Designing a nanobody against a bacterial XRE family transcriptional regulator

Target sequence: MTAEPEERAEAQSTERNHGPQPIAALLERHGLKPSQLVEASGEQLTHKMVARAVKGRELTANVRGKVLRALNAASGESYAERDLFTYTPRS

Starting nanobody: EVQLVESGGGLVQAGGSLRLSCAASGSIGSIDDMGWYRQAPGKQRVVVASITSDGTTEYSNSVKGRFTISRDNAKNTVYLQMNSLKPEDTAVYYCWLFLEDYTSYWGQGTQVTVSS

In silico complex, binder last:
Amino acid sequence: MTAEPEERAEAQSTERNHGPQPIAALLERHGLKPSQLVEASGEQLTHKMVARAVKGRELTANVRGKVLRALNAASGESYAERDLFTYTPRS
Amino acid sequence: EVQLVESGGGLVQAGGSLRLSCAASGSIGSIDDMGWYRQAPGKQRVVVASITSDGTTEYSNSVKGRFTISRDNAKNTVYLQMNSLKPEDTAVYYCWLFLEDYTSYWGQGTQVTVSS
Repeated sequence: MTAEPEERAEAQSTERNHGPQPIAALLERHGLKPSQLVEASGEQLTHKMVARAVKGRELTANVRGKVLRALNAASGESYAERDLFTYTPRS
Repeated sequence: EVQLVESGGGLVQAGGSLRLSCAASGSIGSIDDMGWYRQAPGKQRVVVASITSDGTTEYSNSVKGRFTISRDNAKNTVYLQMNSLKPEDTAVYYCWLFLEDYTSYWGQGTQVTVSS
């Protein structure tokens, strides 16, 4: 557990910009604003997290899950993560 | 209130070029990201290209090397230079922008048709 420089490199890589994500088009399709995802969520989802989701600033798997569940709750749909984000690993 | 005015679409033969423009006007706050999406008939709207306020660009794989996005922050305008156009590029192209106050706006769309 001695890789401090690599820890900083990993932290920097978590801010990668993937560009606007499919979720932006889905919000438009459903007439939803980012604030409505925040309101639909019971999991401490913030406006900043939703903004990062839309703009493609990389999110952790946990936060991507929160965004997904909020969108499904607000839209009534059953989307999967790959419907919202282009950068999810094959998991 | 923000209004987006798109221009530059039209009909062009394969191999040709078009340049799209989208100017934002009205009561504009700080614009964070700008970009272009497109939607072919019967398909979902998908991202084409984006550019951040500091000039960082992203492109879909299908347009890399052929399309160039740029912006003029003083004019609140985003451009898409489309070269080496293919029939597969035929779609309605939508301007998109995202403000720092978490609001986003979409243009009404401009038709691009690439004939073979």

The site combines helical target residues, including Ala24, Ala25, Ala51, Val54 and Lys55, with the Asn17 to Gln21 loop and Arg57. The nanobody meets it with all three CDR loops and several framework residues. Numbering runs sequentially along each chain, without an antibody scheme. All structures and binding effects here are computed, and none is measured. Each step makes substitutions in the current lead, initially the starting nanobody, and is compared with it.

1. What happens with M34R, E58D and S104F? The variant scores below the lead. Of the original residues, only Glu58 in CDR2 touches the target steadily, at His18 and Gly19. Aspartate keeps its charge with less reach, but the new complex is too uncertain to show whether that matters.

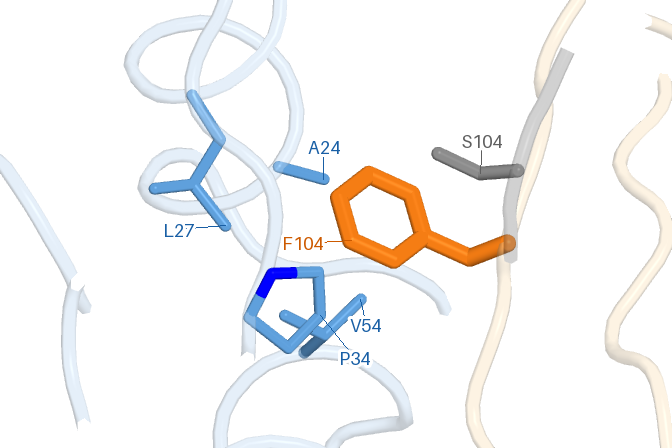
S104F near target Ala24, Leu27, Pro34 and Val54, with the old side chain gray, the new one orange and target residues blue. Here and below, any dashes link polar atoms that lie close in one sampled model; the text follows the consensus of the predictions, so the two can differ.

2. How do Y102F and S104Q fare in CDR3? They are expected to hurt greatly. Tyr102 lies against the target's His47 and Ala51, while Ser104 has no regular partner. Phenylalanine drops a hydroxyl and glutamine adds length, but no reliable placement emerges to explain the loss.

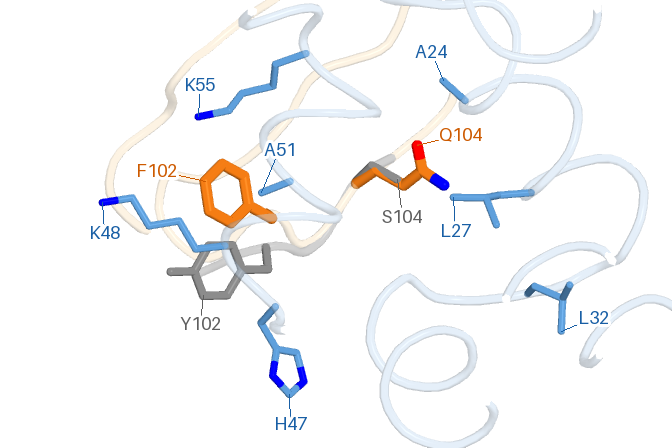
Y102F and S104Q overlaid on the earlier pose, near target Ala24, His47, Lys48 and Ala51.

3. Suppose Y102F comes with F98M? This is a much poorer predicted binder. The original rings both meet the target's Ala51, with Phe98 also covering Val54 and Lys55. Altering both may unsettle this patch, though the variant's position is uncertain.

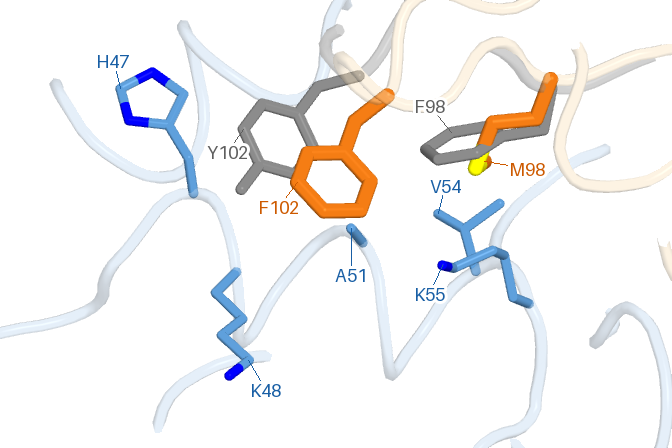
Y102F and F98M overlaid on the earlier pose, near target His47, Ala51, Val54 and Lys55.

4. What about E58N, F98L and E100D? The combination is computed to be unfavorable. It removes a charge beside the target's His18, replaces the ring over Ala51 and shortens a CDR3 residue with no lasting contact. Without a dependable structure, none can be singled out.

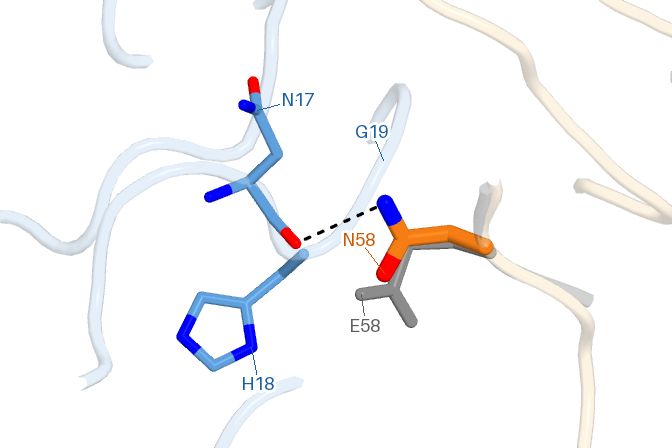
E58N beside target Asn17, His18 and Gly19.

5. Where do M34R and E58D lead alongside T103S? The design scores far below the lead, with no trustworthy binding geometry. Neither Met34 nor Thr103 holds the target steadily. Position 34 usually points into a nanobody's core, so a charged arginine could disturb the fold here and in step 1.

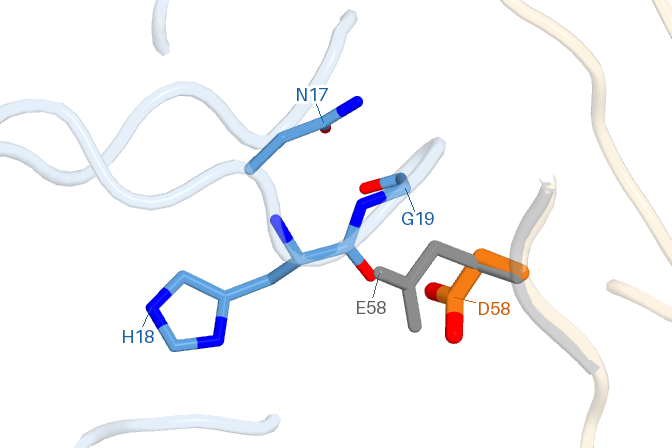
E58D overlaid on the earlier pose, beside target Asn17, His18 and Gly19.

6. What follows from Y102F, T103S and S104A together? They score about level with the lead, which stays in place. The nanobody sits differently: Phe102 keeps the target's Ala51 but exchanges His47 for Pro34 and Lys55. Ala104 grazes the target's Pro20 and Ala24, and position 103 remains unengaged.

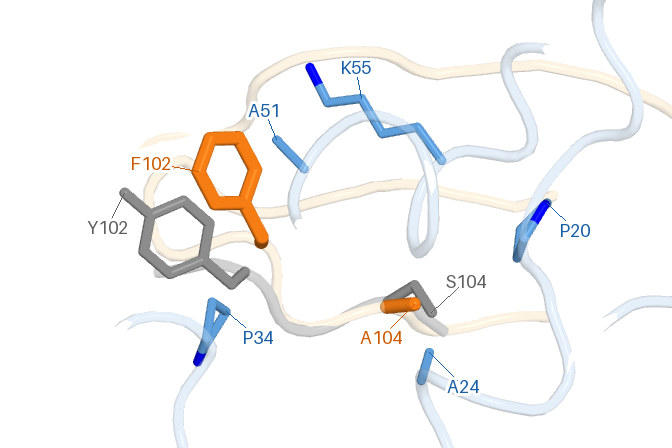
Y102F and S104A near target Pro20, Ala24, Pro34, Ala51 and Lys55, with the old binder overlaid on the new pose.

7. How do E58L, S104Q and Y105V compare? They give a far better predicted binder, which becomes the current lead. Leu58 rests against the target's Asn17 and His18, where glutamate met His18 and Gly19. Gln104 reaches what serine did not, touching the target's Ala24 and hydrogen bonding to its backbone. Position 105 has no steady contact either way. The added bond and a nonpolar surface against the loop plausibly help, but the credit is shared, and S104Q was also part of the loss in step 2.

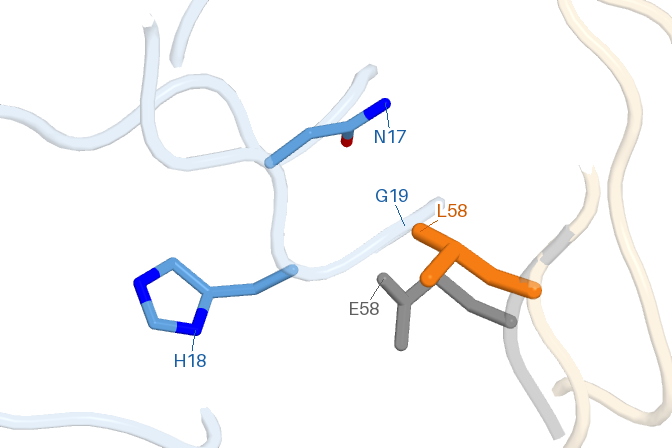
E58L beside target Asn17, His18 and Gly19.

8. On this new background, what do F98M and D101W do? They are expected to help, and both are carried forward. Flexible, nonpolar Met98 covers the same target residues as the ring did: Ala51, Val54 and Lys55. Position 101 stays out of regular contact, so the contacts do not explain the gain.

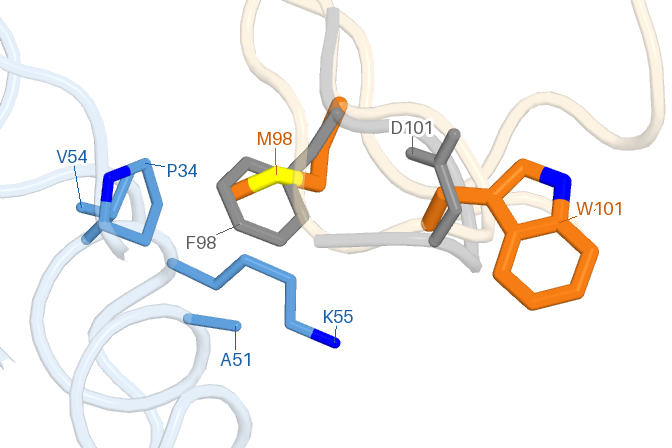
F98M and D101W near target Pro34, Ala51, Val54 and Lys55.

9. What if S50V and T52S in CDR2 accompany Q104M? The result is computed to be strongly unfavorable. Ser50 adjoins the target's Pro20, and Thr52 only brushes Asn17 and Arg57. Valine might crowd the proline, and methionine cannot reproduce glutamine's hydrogen bond to Ala24. Both explanations are tentative because the complex is poorly defined.

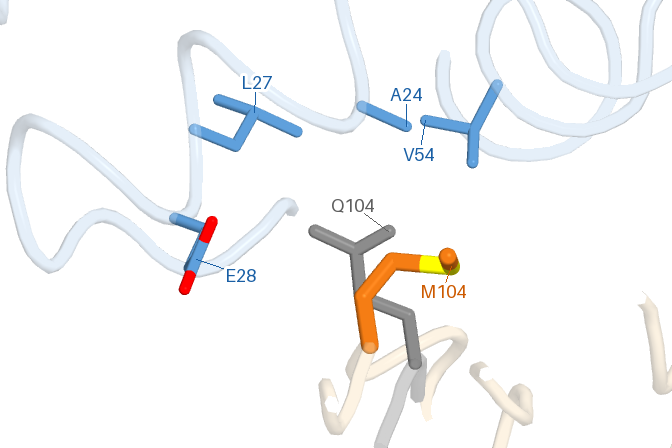
Q104M near target Ala24, Leu27, Glu28 and Val54.

10. What comes of D32E and D33L in CDR1, with Y102L? The variant falls far below the lead. Glu32 preserves the salt bridge to the target's Lys55, but uncharged Leu33, while still touching Lys55, loses the bridge to Arg57. Leu102 keeps the target's Ala51 and trades His47 and Lys48 for Pro34. The nanobody's Trp96 also leaves Val54, so several losses may add up.

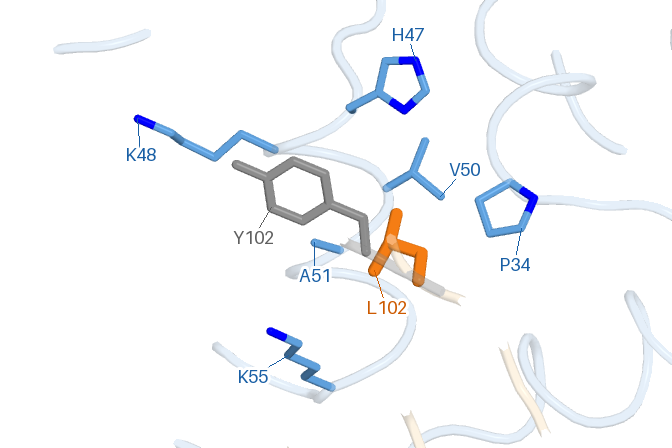
Y102L near target Pro34, His47, Lys48, Ala51 and Lys55.

11. How does the design respond to D32M and L58Y? They are expected to hurt badly. Tyr58 gains a hydrogen bond to the target's Asn17 and touches Gly19 in place of His18. Met32, however, loses the bridge to Lys55, and the nanobody's unchanged Asp33 lets go of both Lys55 and Arg57. The new bond apparently cannot repay the lost charge pairs.

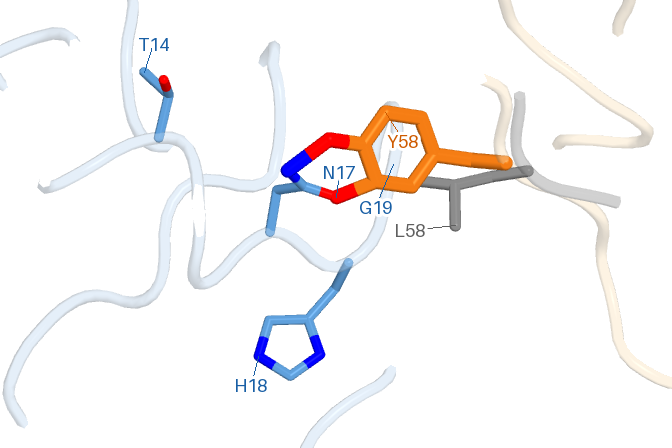
L58Y near target Thr14, Asn17, His18 and Gly19.

12. And D32V with Q104K? This too is a much poorer predicted binder. Valine cannot pair with the target's Lys55 as aspartate does, and lysine replaces the amide bonded to Ala24. Either could matter, but the model cannot place the variant reliably.

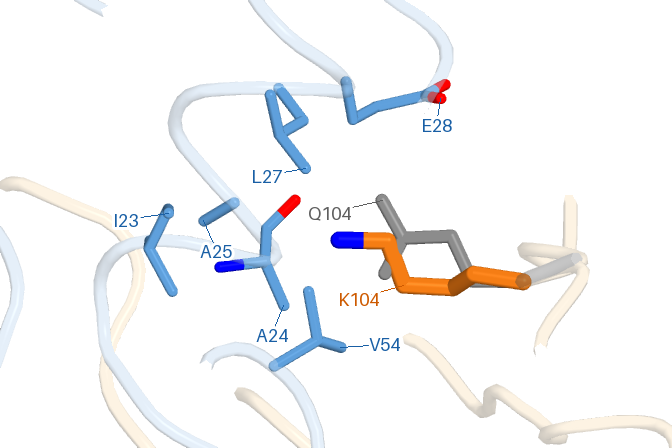
Q104K overlaid on the earlier pose, near target Ala24, Ala25, Leu27 and Glu28.

13. What is the effect of T52Q and L58H? The pair scores below the lead. Gln52, like threonine, only skims the target's Asn17 and Arg57. His58 shifts from Asn17 and His18 to His18 and Gly19, while the nanobody's Tyr37 gains contact with Ala25. Leucine may suit this loop better than polar histidine, though the substitution is not isolated.

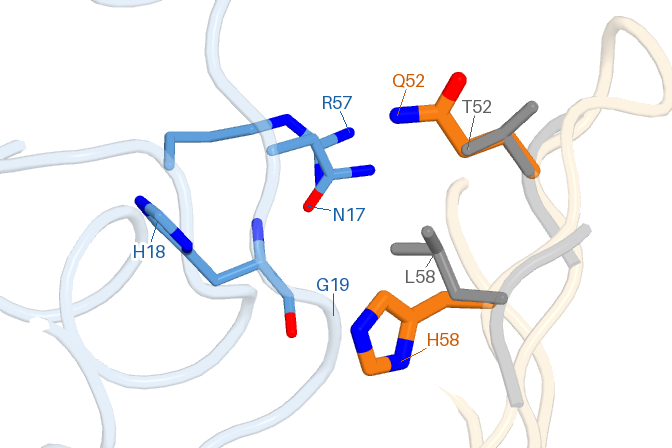
L58H and T52Q near target Asn17, His18, Gly19 and Arg57.

14. Where do D32R, S50T and Y102F leave the design? They are computed to be very unfavorable, and the docking is uncertain. Arginine puts a positive charge where aspartate paired with the target's Lys55, suggesting repulsion. Threonine adds bulk by Pro20, and the ring beside His47 loses its hydroxyl.

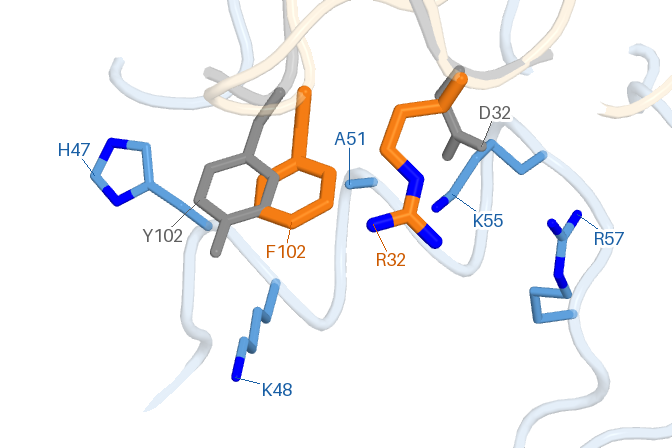
Y102F and D32R overlaid on the earlier pose, near target His47, Lys48, Ala51, Lys55 and Arg57.

15. What do the aromatic substitutions D33W, L58F and Y102F bring? Predicted binding is far poorer. Tryptophan removes the charge that paired with the target's Arg57, and Phe58 brings a rigid ring to the spot by Asn17 and His18. Lost attraction or crowding could be responsible, but no convincing arrangement shows which.

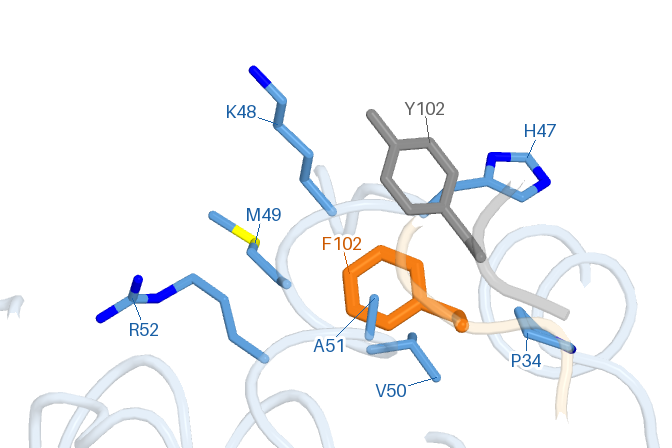
Y102F overlaid on the earlier pose, near target Pro34, His47, Lys48 and Ala51.

16. How about D33E, T52Y and Y102F? The variant scores well below the lead, again without a reliable structure. Glu33 retains the negative charge with extra length, and Tyr52 is much larger than the threonine it replaces. Since both original residues approach the target's Arg57, the fit there may be tight.

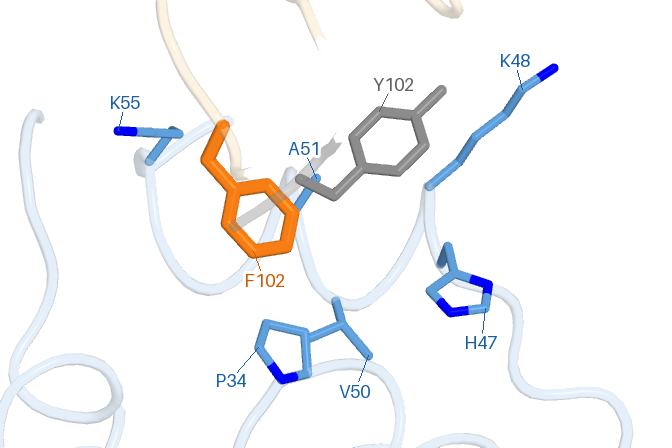
Y102F near target Pro34, His47, Lys48, Ala51 and Lys55.

17. What happens with two methionines, D33M and Y102M? They are expected to hurt severely. Met33 gives up the target's Lys55 and Arg57 for Pro20. Met102 retains His47 and Ala51 but swaps Lys48 for Pro34. The new nonpolar contacts seem poor compensation for a salt bridge and an aromatic ring.

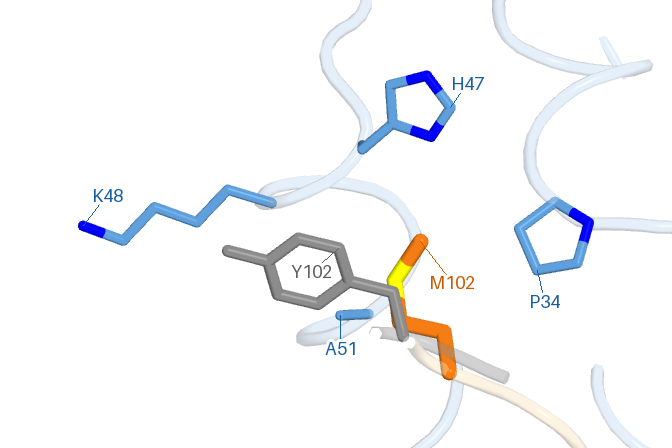
Y102M near target Pro34, His47, Lys48 and Ala51.

18. What results from S50G with Y102F? The pair scores above the lead and replaces it. Phe102 keeps tyrosine's contacts with the target's His47, Lys48 and Ala51, while Gly50 now only grazes Pro20. The nanobody's Tyr37 gains contact with Ala25, and its Leu58 with Gly19. Removing the serine side chain may let the loop settle closer, although neither substitution is tested alone.

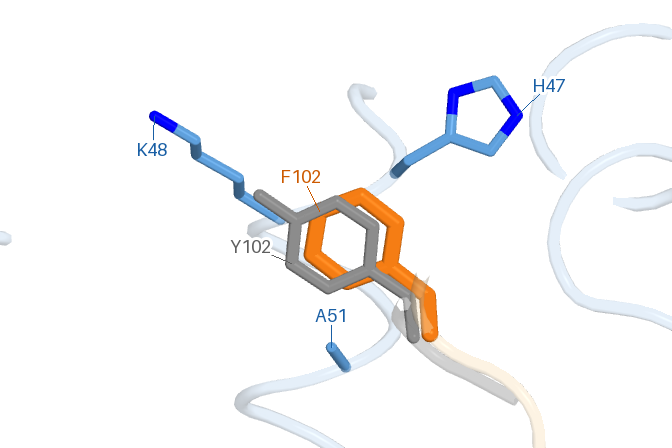
Y102F beside target His47, Lys48 and Ala51.

The best design overall is this one, carrying S50G, E58L, F98M, D101W, Y102F, S104Q and Y105V. It is a far better predicted binder than the start, and its interface is modelled with confidence.

Final nanobody: EVQLVESGGGLVQAGGSLRLSCAASGSIGSIDDMGWYRQAPGKQRVVVAGITSDGTTLYSNSVKGRFTISRDNAKNTVYLQMNSLKPEDTAVYYCWLMLEWFTQVWGQGTQVTVSS

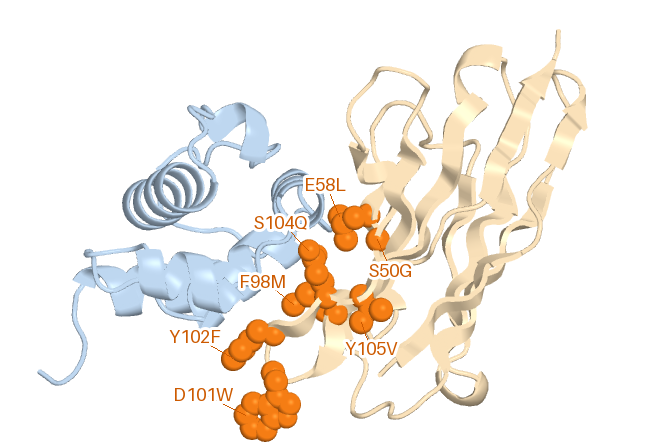
The final complex, with the target pale blue, the nanobody pale orange and side chains that differ from the start as orange spheres.

What does this target want from a binder? The predictions favor aspartates at nanobody positions 32 and 33, paired with the target's Lys55 and Arg57. They favor nonpolar cover for the helix around the target's Ala51, from Met98 and an aromatic ring at 102, and Gln104 bonded to the Ala24 backbone. Against the target's Asn17 to Pro20 loop, they favor leucine at 58 and minimal bulk at 50.

The nanobody's Tyr37, Arg45, Val47, Trp96 and Trp106 are never varied but supply much of the remaining interface. Together they meet the target's Pro20, Ala24, Ala25 and Val54, with hydrogen bonds from Tyr37 to the Gln21 backbone and from Trp106 to Glu28.

The predictions argue most consistently against replacing either CDR1 aspartate. They also discourage larger residues at 50, leucine or methionine at 102, methionine or lysine at 104, and arginine at 34. Because every step combines substitutions, these preferences are inferences from combinations.